Designing an antibody Fv against venom protein 59.1

The target is venom protein 59.1 from Lychas mucronatus: EQECNCDKSCEPVKDCTFGTAMDKCGCCEVCAVGIGHFCGKFFNNAVCAEGLKCAKLGEGADGEALEICLRA

The starting Fv, with heavy (H:) and light (L:) chains each numbered sequentially, is: VH: QITLKESGPTLVKPTQTLTLTCSFSGFPLDIPGLNDGWIRQPPGKALEWLALIDSDDEKYHTTSLKTRLTISKDTSKNQVVLTMTNMDPVDTATYYCARGGGPFPRGFQGFAIWGQGTTVTVSS VL: ELVLTQPPSVSAAPGQKVTISCSGSSSNIGSNYVSWYQQLPGTAPKLLIYDNNKRPSGIPDRFSGSKSGTSATLGITGLQTGDEADYYCGTRDSSLNIYVFGGGTELTVL

The predicted pose of the binder on its target:
């Protein structure tokens, strides 16, 4: 299975309130999200800022994992 | 499964105080960065946001109802409570509790998890 | 009190496209991220779009959001009868430090 493809050019990042991080695949720099923000696969593969981890709270009504950024 | 459930009286008389409770199942109430709020909807009308409490116990209320609303948390019962004084027939509505991520003053992402709502009728 | 402006209703045939506007001011839409909510008949609202233009998993890509200046737009392509619902925009207002919804838009698929 192939989930990652780094052939595409990266969109520039600008004015990242919570700093930057590499995307899920390690291809592009993206704006990170902060504490309490939704993250992970269910929310566009959003990546947590430094010092945070994307933690599973549980599952939503659709059975998909609900994840948010919490302190590591 | 994560759920929010509203509970309280379905019928109140004018001038009485309404107390509604939002109970959380499937995850703890006291999670940093999350916000818990109340929204109401009169029959056939638009959503109206009422109040929100964040993980730091900061409270926010809609301007027009600020003096009538109190929002609080009871972490020991995993509940958020809304109190609304001096009820009037125009306050007849379905009341929802909901949770959203991102601290309210900075990067709030909207209400992602909603209860099913509880209908409150204000009538003599 | 403060309510973002949406058209009261829109309609189109199955397979067509509609847009729903949401107008506010610099203190709300202009300064804060916009969310959109779908409310199917008899149900609680559901988050449809967050952070102006992002979809939670499970929301089809025929739903899209955008923001320009003090206005936001929800786009829906490939309309289906199951899309008949009320749609609300919502955002924070920085000057009042409150959350506000739009007045809601009833979508009819004919």
């Amino acid at each position: 299975e192939q989930e990652c493809n780094c052939d595409k050019s990266c969109e520039p990042v600008k004015d990242c309130t919570f700093g930057t991080a590499m995307d899920k695949c390690g291809c592009c720099e993206v704006c990170a999200v902060g504490i309490g923000h939704f993250c992970g696969k269910f929310f566009n593969n959003a990546v947590c800022a430094e010092g945070l981890k994307c933690a599973k709270l549980g599952e939503g009504a659709d059975g998909e994992a609900l994840e948010i950024c919490l302190r590591a | 499964q994560i759920t929010l459930k509203e509970s309280g009286p379905t019928l109140v008389k004018p001038t009485q105080t309404l107390t509604l409770t939002c109970s959380f199942s499937g995850f703890p109430l006291d999670i940093p960065g999350l916000n818990d709020g109340w929204i109401r909807q009169p029959p056939g009308k638009a959503l109206e946001w009422l109040a929100l409490i964040d993980s730091d116990d900061e409270k926010y209320h809609t301007t027009s109802l600020k003096t009538r609303l109190t929002i609080s948390k009871d972490t020991s019962k995993n509940q958020v409570v809304l109190t609304m004084t001096n009820m009037d027939p125009v306050d007849t509505a379905t009341y929802y509790c909901a949770r959203g991520g991102g601290p309210f003053p900075r990067g709030f992402q909207g209400f992602a998890i909603w209860g099913q709502g509880t209908t409150v009728t204000v009538s003599s | 009190e403060l309510v973002l402006t949406q058209p009261p209703s829109v309609s189109a045939a199955p397979g067509q496209k509609v847009t729903i506007s949401c107008s506010g001011s610099s203190s709300n839409i202009g300064s804060n991220y916009v969310s959109w909510y779908q409310q199917l008949p008899g149900t609680a609202p559901k988050l449809l779009i967050y952070d102006n233009n992002k979809r939670p998993s499970g929301i089809p890509d025929r739903f899209s959001g955008s923001k320009s200046g003090t206005s936001a737009t929800l786009g829906i392509t490939g309309l289906q009868t199951g899309d008949e619902a009320d749609y609300y925009c919502g955002t924070r207002d920085s000057s009042l430090n409150i959350y506000v919804f739009g007045g809601g838009t009833e979508l009819t698929v004919l």

All structures and binding effects here are computed predictions, which only experiments could confirm.

1. Problem: H:Arg106 rests against target Phe18, and H:Ala112 against target Phe38. What do H:p.Arg106Glu and H:p.Ala112Glu do? Solution: Predicted binding is about the same, so the starting design remains the baseline. H:Glu106 lets go of Phe18, while H:Glu112 keeps Phe38 and reaches target Leu66 but lies near target Glu64. Lost contact and repulsion between like charges may offset the added packing.

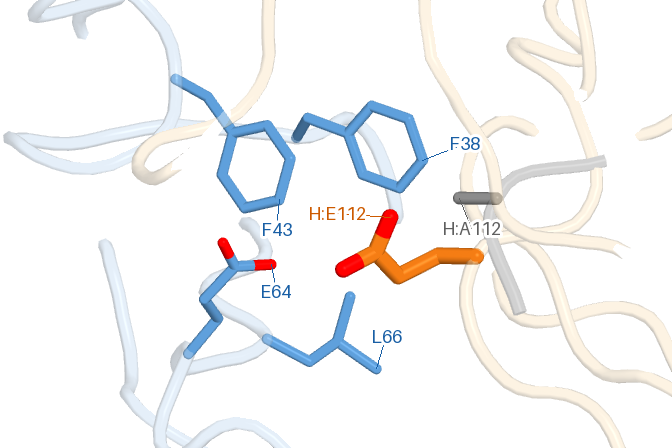
H:p.Ala112Glu, with the old side chain gray, the new one orange, and target Phe38, Phe43, Glu64 and Leu66 blue. Here and below, any dashes link polar atoms that lie close in one sampled model; the text goes by what most predictions agree on, which may be fewer bonds.

2. Problem: H:Gln109 lies against target His37 and Phe38 and hydrogen-bonds to the Phe38 backbone, while L:Lys54 grazes target Asn44. What follows from H:p.Gln109Met with L:p.Lys54Thr? Solution: The mutant is predicted to bind about as tightly as the baseline, which stays. H:Met109 gives up the hydrogen bond but touches target His37, Phe38 and Phe43, and L:Thr54 still only grazes Asn44. Fitting a flexible, nonpolar chain among these rings plausibly repays the lost bond.

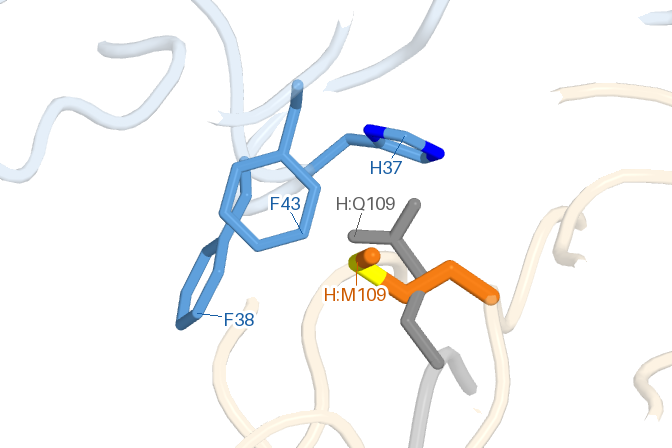
H:p.Gln109Met beside target His37, Phe38 and Phe43.

3. Problem: H:Gly33 skims target Ile35 and Gly36, and the backbone of H:Gly107 hydrogen-bonds to target His37. How do H:p.Gly33Glu and H:p.Gly107Ser fare? Solution: This mutant is predicted to bind far more tightly and becomes the baseline. H:Glu33 settles against Ile35 and Gly36, while H:Ser107 keeps the backbone bond and adds packing and a side-chain hydrogen bond to His37. Replacing glycines may also steady both loops, though this pair alone cannot show which replacement matters more.

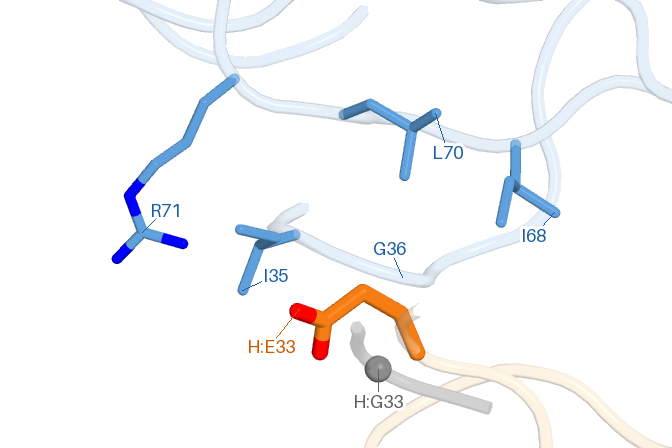
H:p.Gly33Glu with target Ile35, Gly36, Ile68, Leu70 and Arg71.

4. Problem: H:Glu33 now meets target Ile35 and Gly36, and H:Gln109 holds target His37 and Phe38. What happens with H:p.Glu33Gly and H:p.Gln109Ile? Solution: The pair is predicted to bind far more weakly and is dropped. No reliable bound arrangement emerges, so contacts cannot explain the loss. One possibility is that isoleucine, branched near its backbone and lacking an amide, fits poorly here.

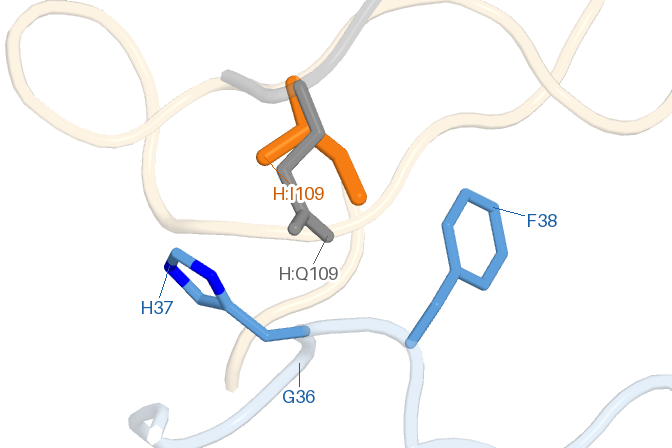
H:p.Gln109Ile with target Gly36, His37 and Phe38.

5. Problem: H:Pro105 has no lasting contact with the target, and H:Ala112 touches target Phe38 and Phe43. What is the effect of H:p.Pro105Gly with H:p.Ala112Met? Solution: Predicted to bind more tightly, this mutant becomes the baseline. H:Gly105 stays clear of the target, and H:Met112 meets the same rings as alanine did. H:Leu34 and H:Ile113 also gain contact with Phe38, and L:Pro56 with Phe43. Methionine probably fills this aromatic patch better, although altered loop flexibility could contribute.

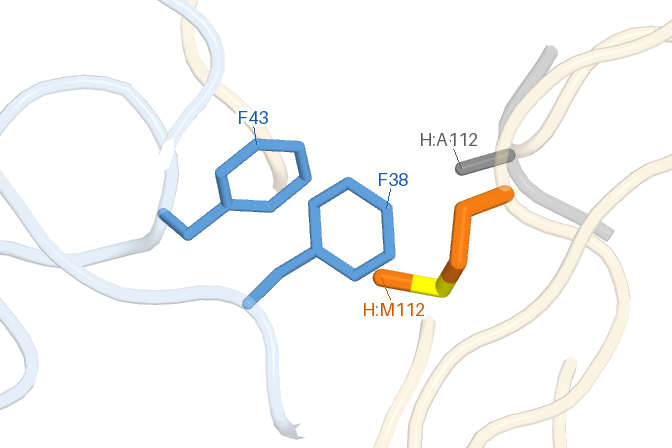
H:p.Ala112Met beside target Phe38 and Phe43.

6. Problem: H:Leu34 leans on target Phe38 and Ile68, while H:Pro103 brushes target Ile35. Where do H:p.Leu34Ser and H:p.Pro103Asp lead? Solution: Predicted binding hardly moves, and the baseline is kept. H:Ser34 loses the leucine's contacts, and H:Asp103 still only brushes Ile35. New interactions may compensate: H:Pro32 reaches target Leu70, and hydrogen bonds join H:Gln109 to target His37 and L:Tyr50 to target Asn44.

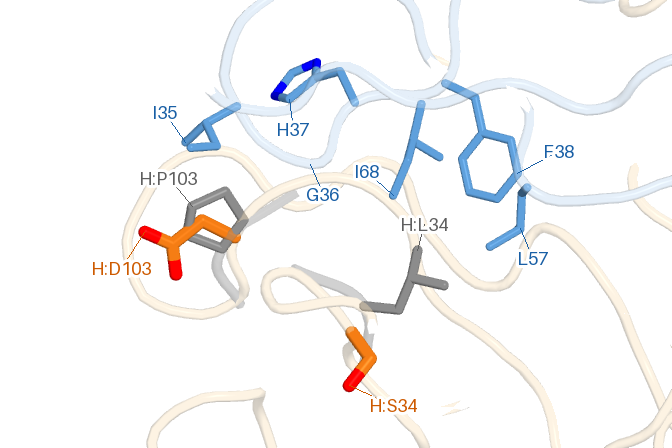
H:p.Leu34Ser and H:p.Pro103Asp with target Ile35, His37, Phe38 and Ile68.

7. Problem: In the current baseline, H:Glu33 touches target Ile35, Gly36 and Leu70, while H:Gln109 touches target His37 and bonds to the Phe38 backbone. How do H:p.Glu33Gly and H:p.Gln109Ile behave in this setting? Solution: The mutant is predicted to bind more weakly and is set aside. H:Gly33 retains only faint contact. H:Ile109 meets His37 and Phe38 without the hydrogen bond, and it may be too short and rigid to compensate as methionine seemed to.

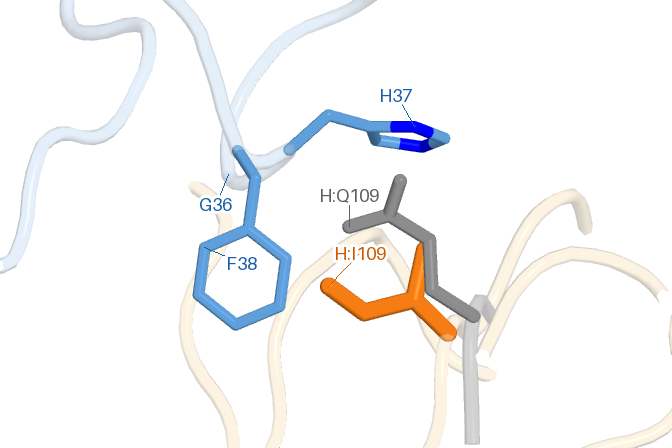
H:p.Gln109Ile near target Gly36, His37 and Phe38.

8. Problem: H:Gln109 engages target His37 and the Phe38 backbone, and L:Arg55 lightly meets target Asn44. What comes of H:p.Gln109Glu with L:p.Arg55Lys? Solution: The baseline stands, as this mutant is predicted to bind more weakly. H:Glu109 touches His37 and Phe38 and retains a bond to the backbone, while the L:Lys55 backbone bonds to Asn44. However, H:Ile113 leaves Phe38, and L:Tyr50 loses its bond to the target Phe43 backbone. A partly buried negative charge may be costly, though the replacements are not tested separately.

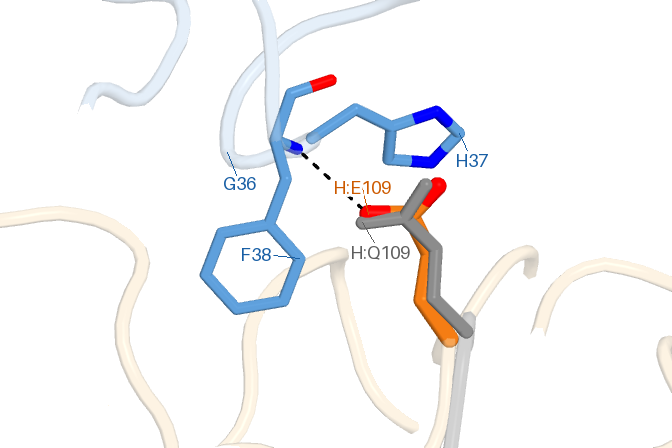
H:p.Gln109Glu with target Gly36, His37 and Phe38.

9. Problem: H:Pro28 makes no persistent target contact, whereas H:Glu33 meets target Ile35, Gly36 and Leu70. What do H:p.Pro28Ser and H:p.Glu33Gly bring? Solution: Binding is predicted to be essentially unchanged, and the baseline stays. H:Ser28 remains off the target, H:Gly33 only skims it, and H:Ser107 loses its side-chain bond to target His37. H:Pro32 and H:Leu34 pick up Ile35 and Gly36, respectively. The glutamate thus looks dispensable, which points to H:Ile109 as the likelier liability in mutants 4 and 7.

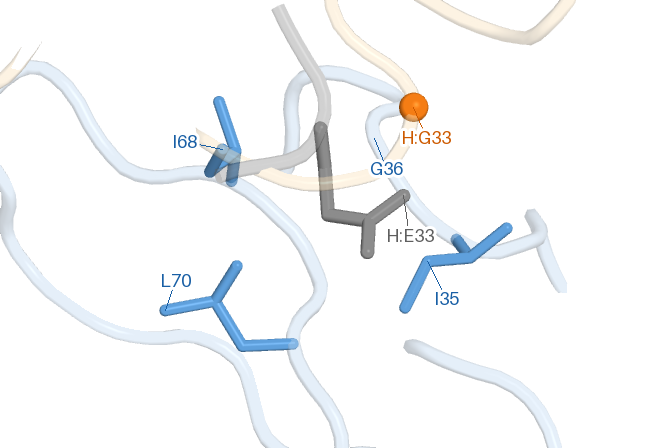
H:p.Glu33Gly with target Ile35, Gly36, Ile68 and Leu70.

10. Problem: H:Phe27 makes glancing contact with target Leu57, as L:Tyr33 does with target Phe18 and His37. What if H:p.Phe27Met and L:p.Tyr33Gln replace both rings? Solution: The resulting Fv is predicted to bind more weakly and is not kept. H:Met27 presses against Leu57, but L:Gln33 falls out of contact. H:Leu34 and H:Ile113 leave target Phe38, and L:Tyr50 loses its bond to target Phe43. The original rings may help position the binding loops despite touching little themselves.

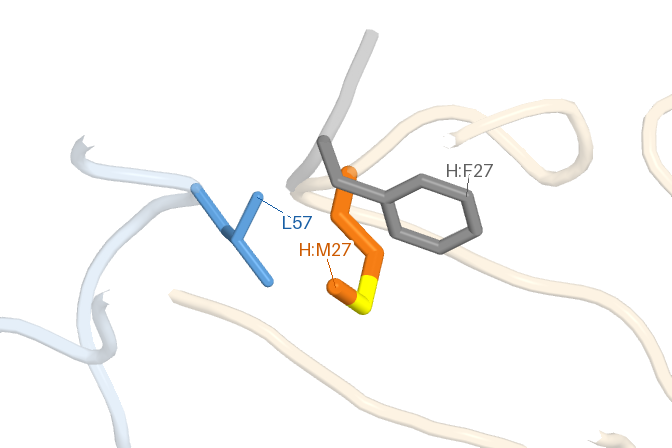
H:p.Phe27Met beside target Leu57.

11. Problem: H:Gly102 bonds backbone to backbone with target Gly36, and H:Ser107 hydrogen-bonds to target His37. How does the Fv respond to H:p.Gly102Leu and H:p.Ser107Arg? Solution: It is predicted to bind far more weakly, so the baseline holds. The modelled complex is too uncertain for contacts to be read. Bulky side chains might keep this loop from approaching the target backbone, and either replacement could be responsible.

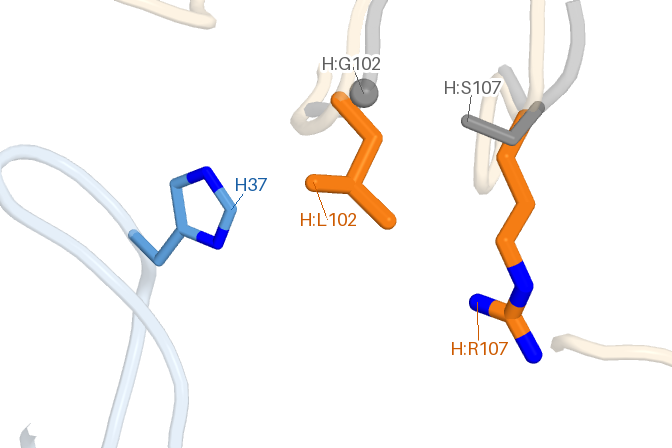
H:p.Gly102Leu and H:p.Ser107Arg near target His37, with the old binder superimposed on the new pose.

12. Problem: H:Glu33 lies along target Ile35, Gly36 and Leu70, and H:Gln109 spans target His37 and the Phe38 backbone. What about H:p.Glu33Gly with H:p.Gln109Thr? Solution: This combination is predicted to bind more weakly and is discarded. H:Gly33 makes only slight contact, while H:Thr109 keeps His37 but loses the bond to Phe38. Since mutant 9 tolerates the glycine, threonine's short reach is the likelier cause.

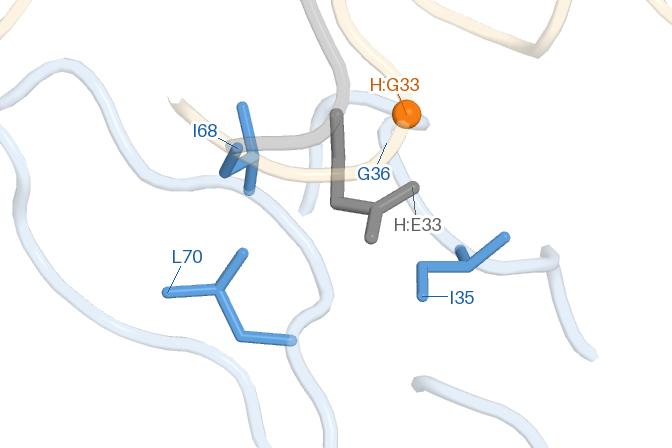
H:p.Glu33Gly near target Ile35, Gly36, Ile68 and Leu70.

13. Problem: H:Ser107 bonds to target His37 through both backbone and side chain, and H:Gln109 contacts that histidine and the target Phe38 backbone. What results from H:p.Ser107Gly and H:p.Gln109Asp? Solution: The mutant is predicted to bind far more weakly, leaving the baseline in place. H:Gly107 keeps only the backbone bond. H:Asp109 preserves the glutamine's contacts, yet H:Ile113 loses Phe38 and L:Pro56 loses target Phe43. A looser loop and a short, charged side chain may together unsettle the aromatic patch.

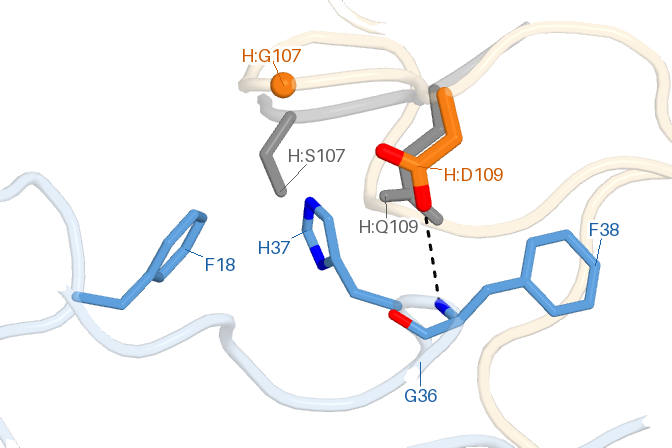
H:p.Gln109Asp and H:p.Ser107Gly with target Phe18, Gly36, His37 and Phe38.

14. Problem: H:Gly102 pairs with the backbone of target Gly36, and H:Ile113 sits against target Phe38. How do H:p.Gly102His and H:p.Ile113Trp turn out? Solution: Neither is carried forward, because the mutant is predicted to bind far more weakly. It yields no trustworthy complex to inspect. Together with mutant 11, this suggests that H:Gly102 has little room for a large side chain, although tryptophan could also crowd Phe38.

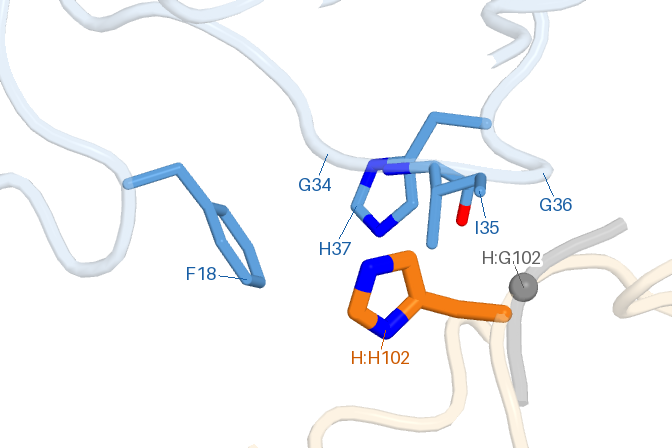
H:p.Gly102His with target Phe18, Gly34, Ile35, Gly36 and His37.

15. Problem: H:Leu34 contacts target Phe38 and Ile68, while H:Glu58 has no stable partner on the target. What do H:p.Leu34Ser and H:p.Glu58Asp do together? Solution: The mutant is predicted to bind slightly more tightly and becomes the baseline. Neither new residue holds on to the target, and H:Ser107 loses its side-chain bond to target His37. The contacts do not explain this small gain.

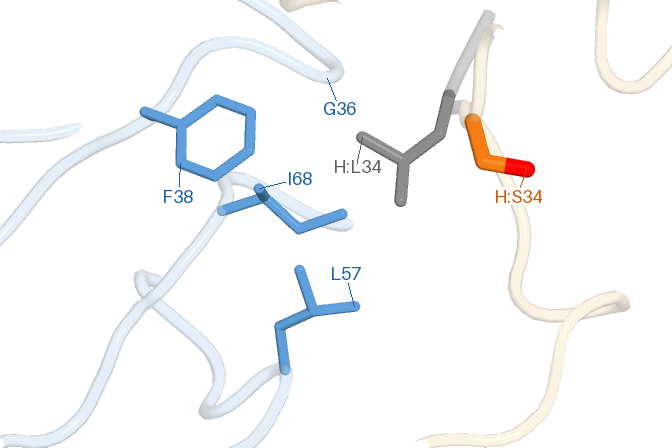
H:p.Leu34Ser with target Gly36, Phe38, Leu57 and Ile68.

16. Problem: H:Pro32 grazes target Ile68 and Leu70, and H:Pro103 grazes target Ile35 and His37. What follows H:p.Pro32Ile and H:p.Pro103Tyr? Solution: Predicted to bind far more weakly, the mutant is dropped. H:Ile32 meets target Leu57 while H:Ile31 loses it, and H:Tyr103 only brushes His37. H:Gln1 and H:Ile2 lose packing against target Ala61 and Glu59, respectively. Because mutant 6 tolerates losing H:Pro103, the likelier causes are a reshaped loop around H:Ile32 or the tyrosine's bulk.

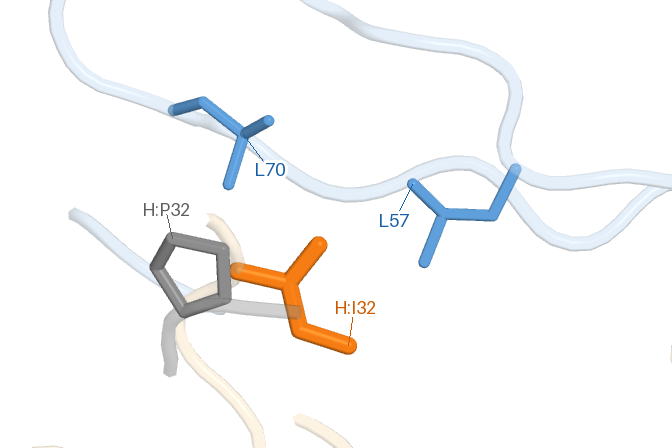
H:p.Pro32Ile with target Leu57 and Leu70.

The best design overall is mutant 15, which is predicted to bind far more tightly than the start. It carries H:p.Gly33Glu, H:p.Leu34Ser, H:p.Glu58Asp, H:p.Pro105Gly, H:p.Gly107Ser and H:p.Ala112Met, and its sequence is: VH: QITLKESGPTLVKPTQTLTLTCSFSGFPLDIPESNDGWIRQPPGKALEWLALIDSDDDKYHTTSLKTRLTISKDTSKNQVVLTMTNMDPVDTATYYCARGGGPFGRSFQGFMIWGQGTTVTVSS VL: ELVLTQPPSVSAAPGQKVTISCSGSSSNIGSNYVSWYQQLPGTAPKLLIYDNNKRPSGIPDRFSGSKSGTSATLGITGLQTGDEADYYCGTRDSSLNIYVFGGGTELTVL

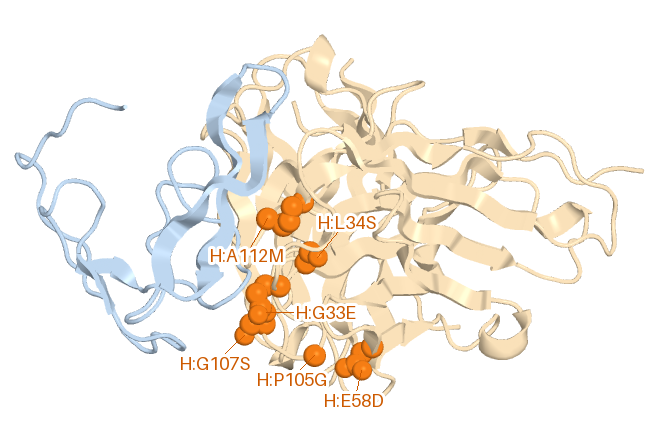
The whole final complex, with the target pale blue, the binder pale orange and side chains that differ from the start as orange spheres.

The predictions favor a binder that covers target Phe38, Phe42 and Phe43 with nonpolar surface, supplied here by H:Met112, H:Ile113, L:Tyr50 and L:Pro56, while L:Tyr50 and L:Ser57 hydrogen-bond to the adjoining target backbone. H:Ile2, H:Phe27 and H:Ile31 form another hydrophobic cluster around target Leu57, with H:Ile2 also pairing with the backbone of target Glu59.

Along target Gly36 to Phe38, they favor glycine at H:102, a small serine at H:107, whose side-chain bond appears optional, and a long, neutral side chain at H:109, either glutamine or possibly methionine. Positions H:33 and H:34 seem more forgiving. Because every replacement comes paired with another, the cautions are inferences: avoid bulk at H:102, H:107 and H:113 beyond what is there, avoid acidic or beta-branched residues at H:109, and be wary of removing H:Pro32 or the rings of H:Phe27 and L:Tyr33.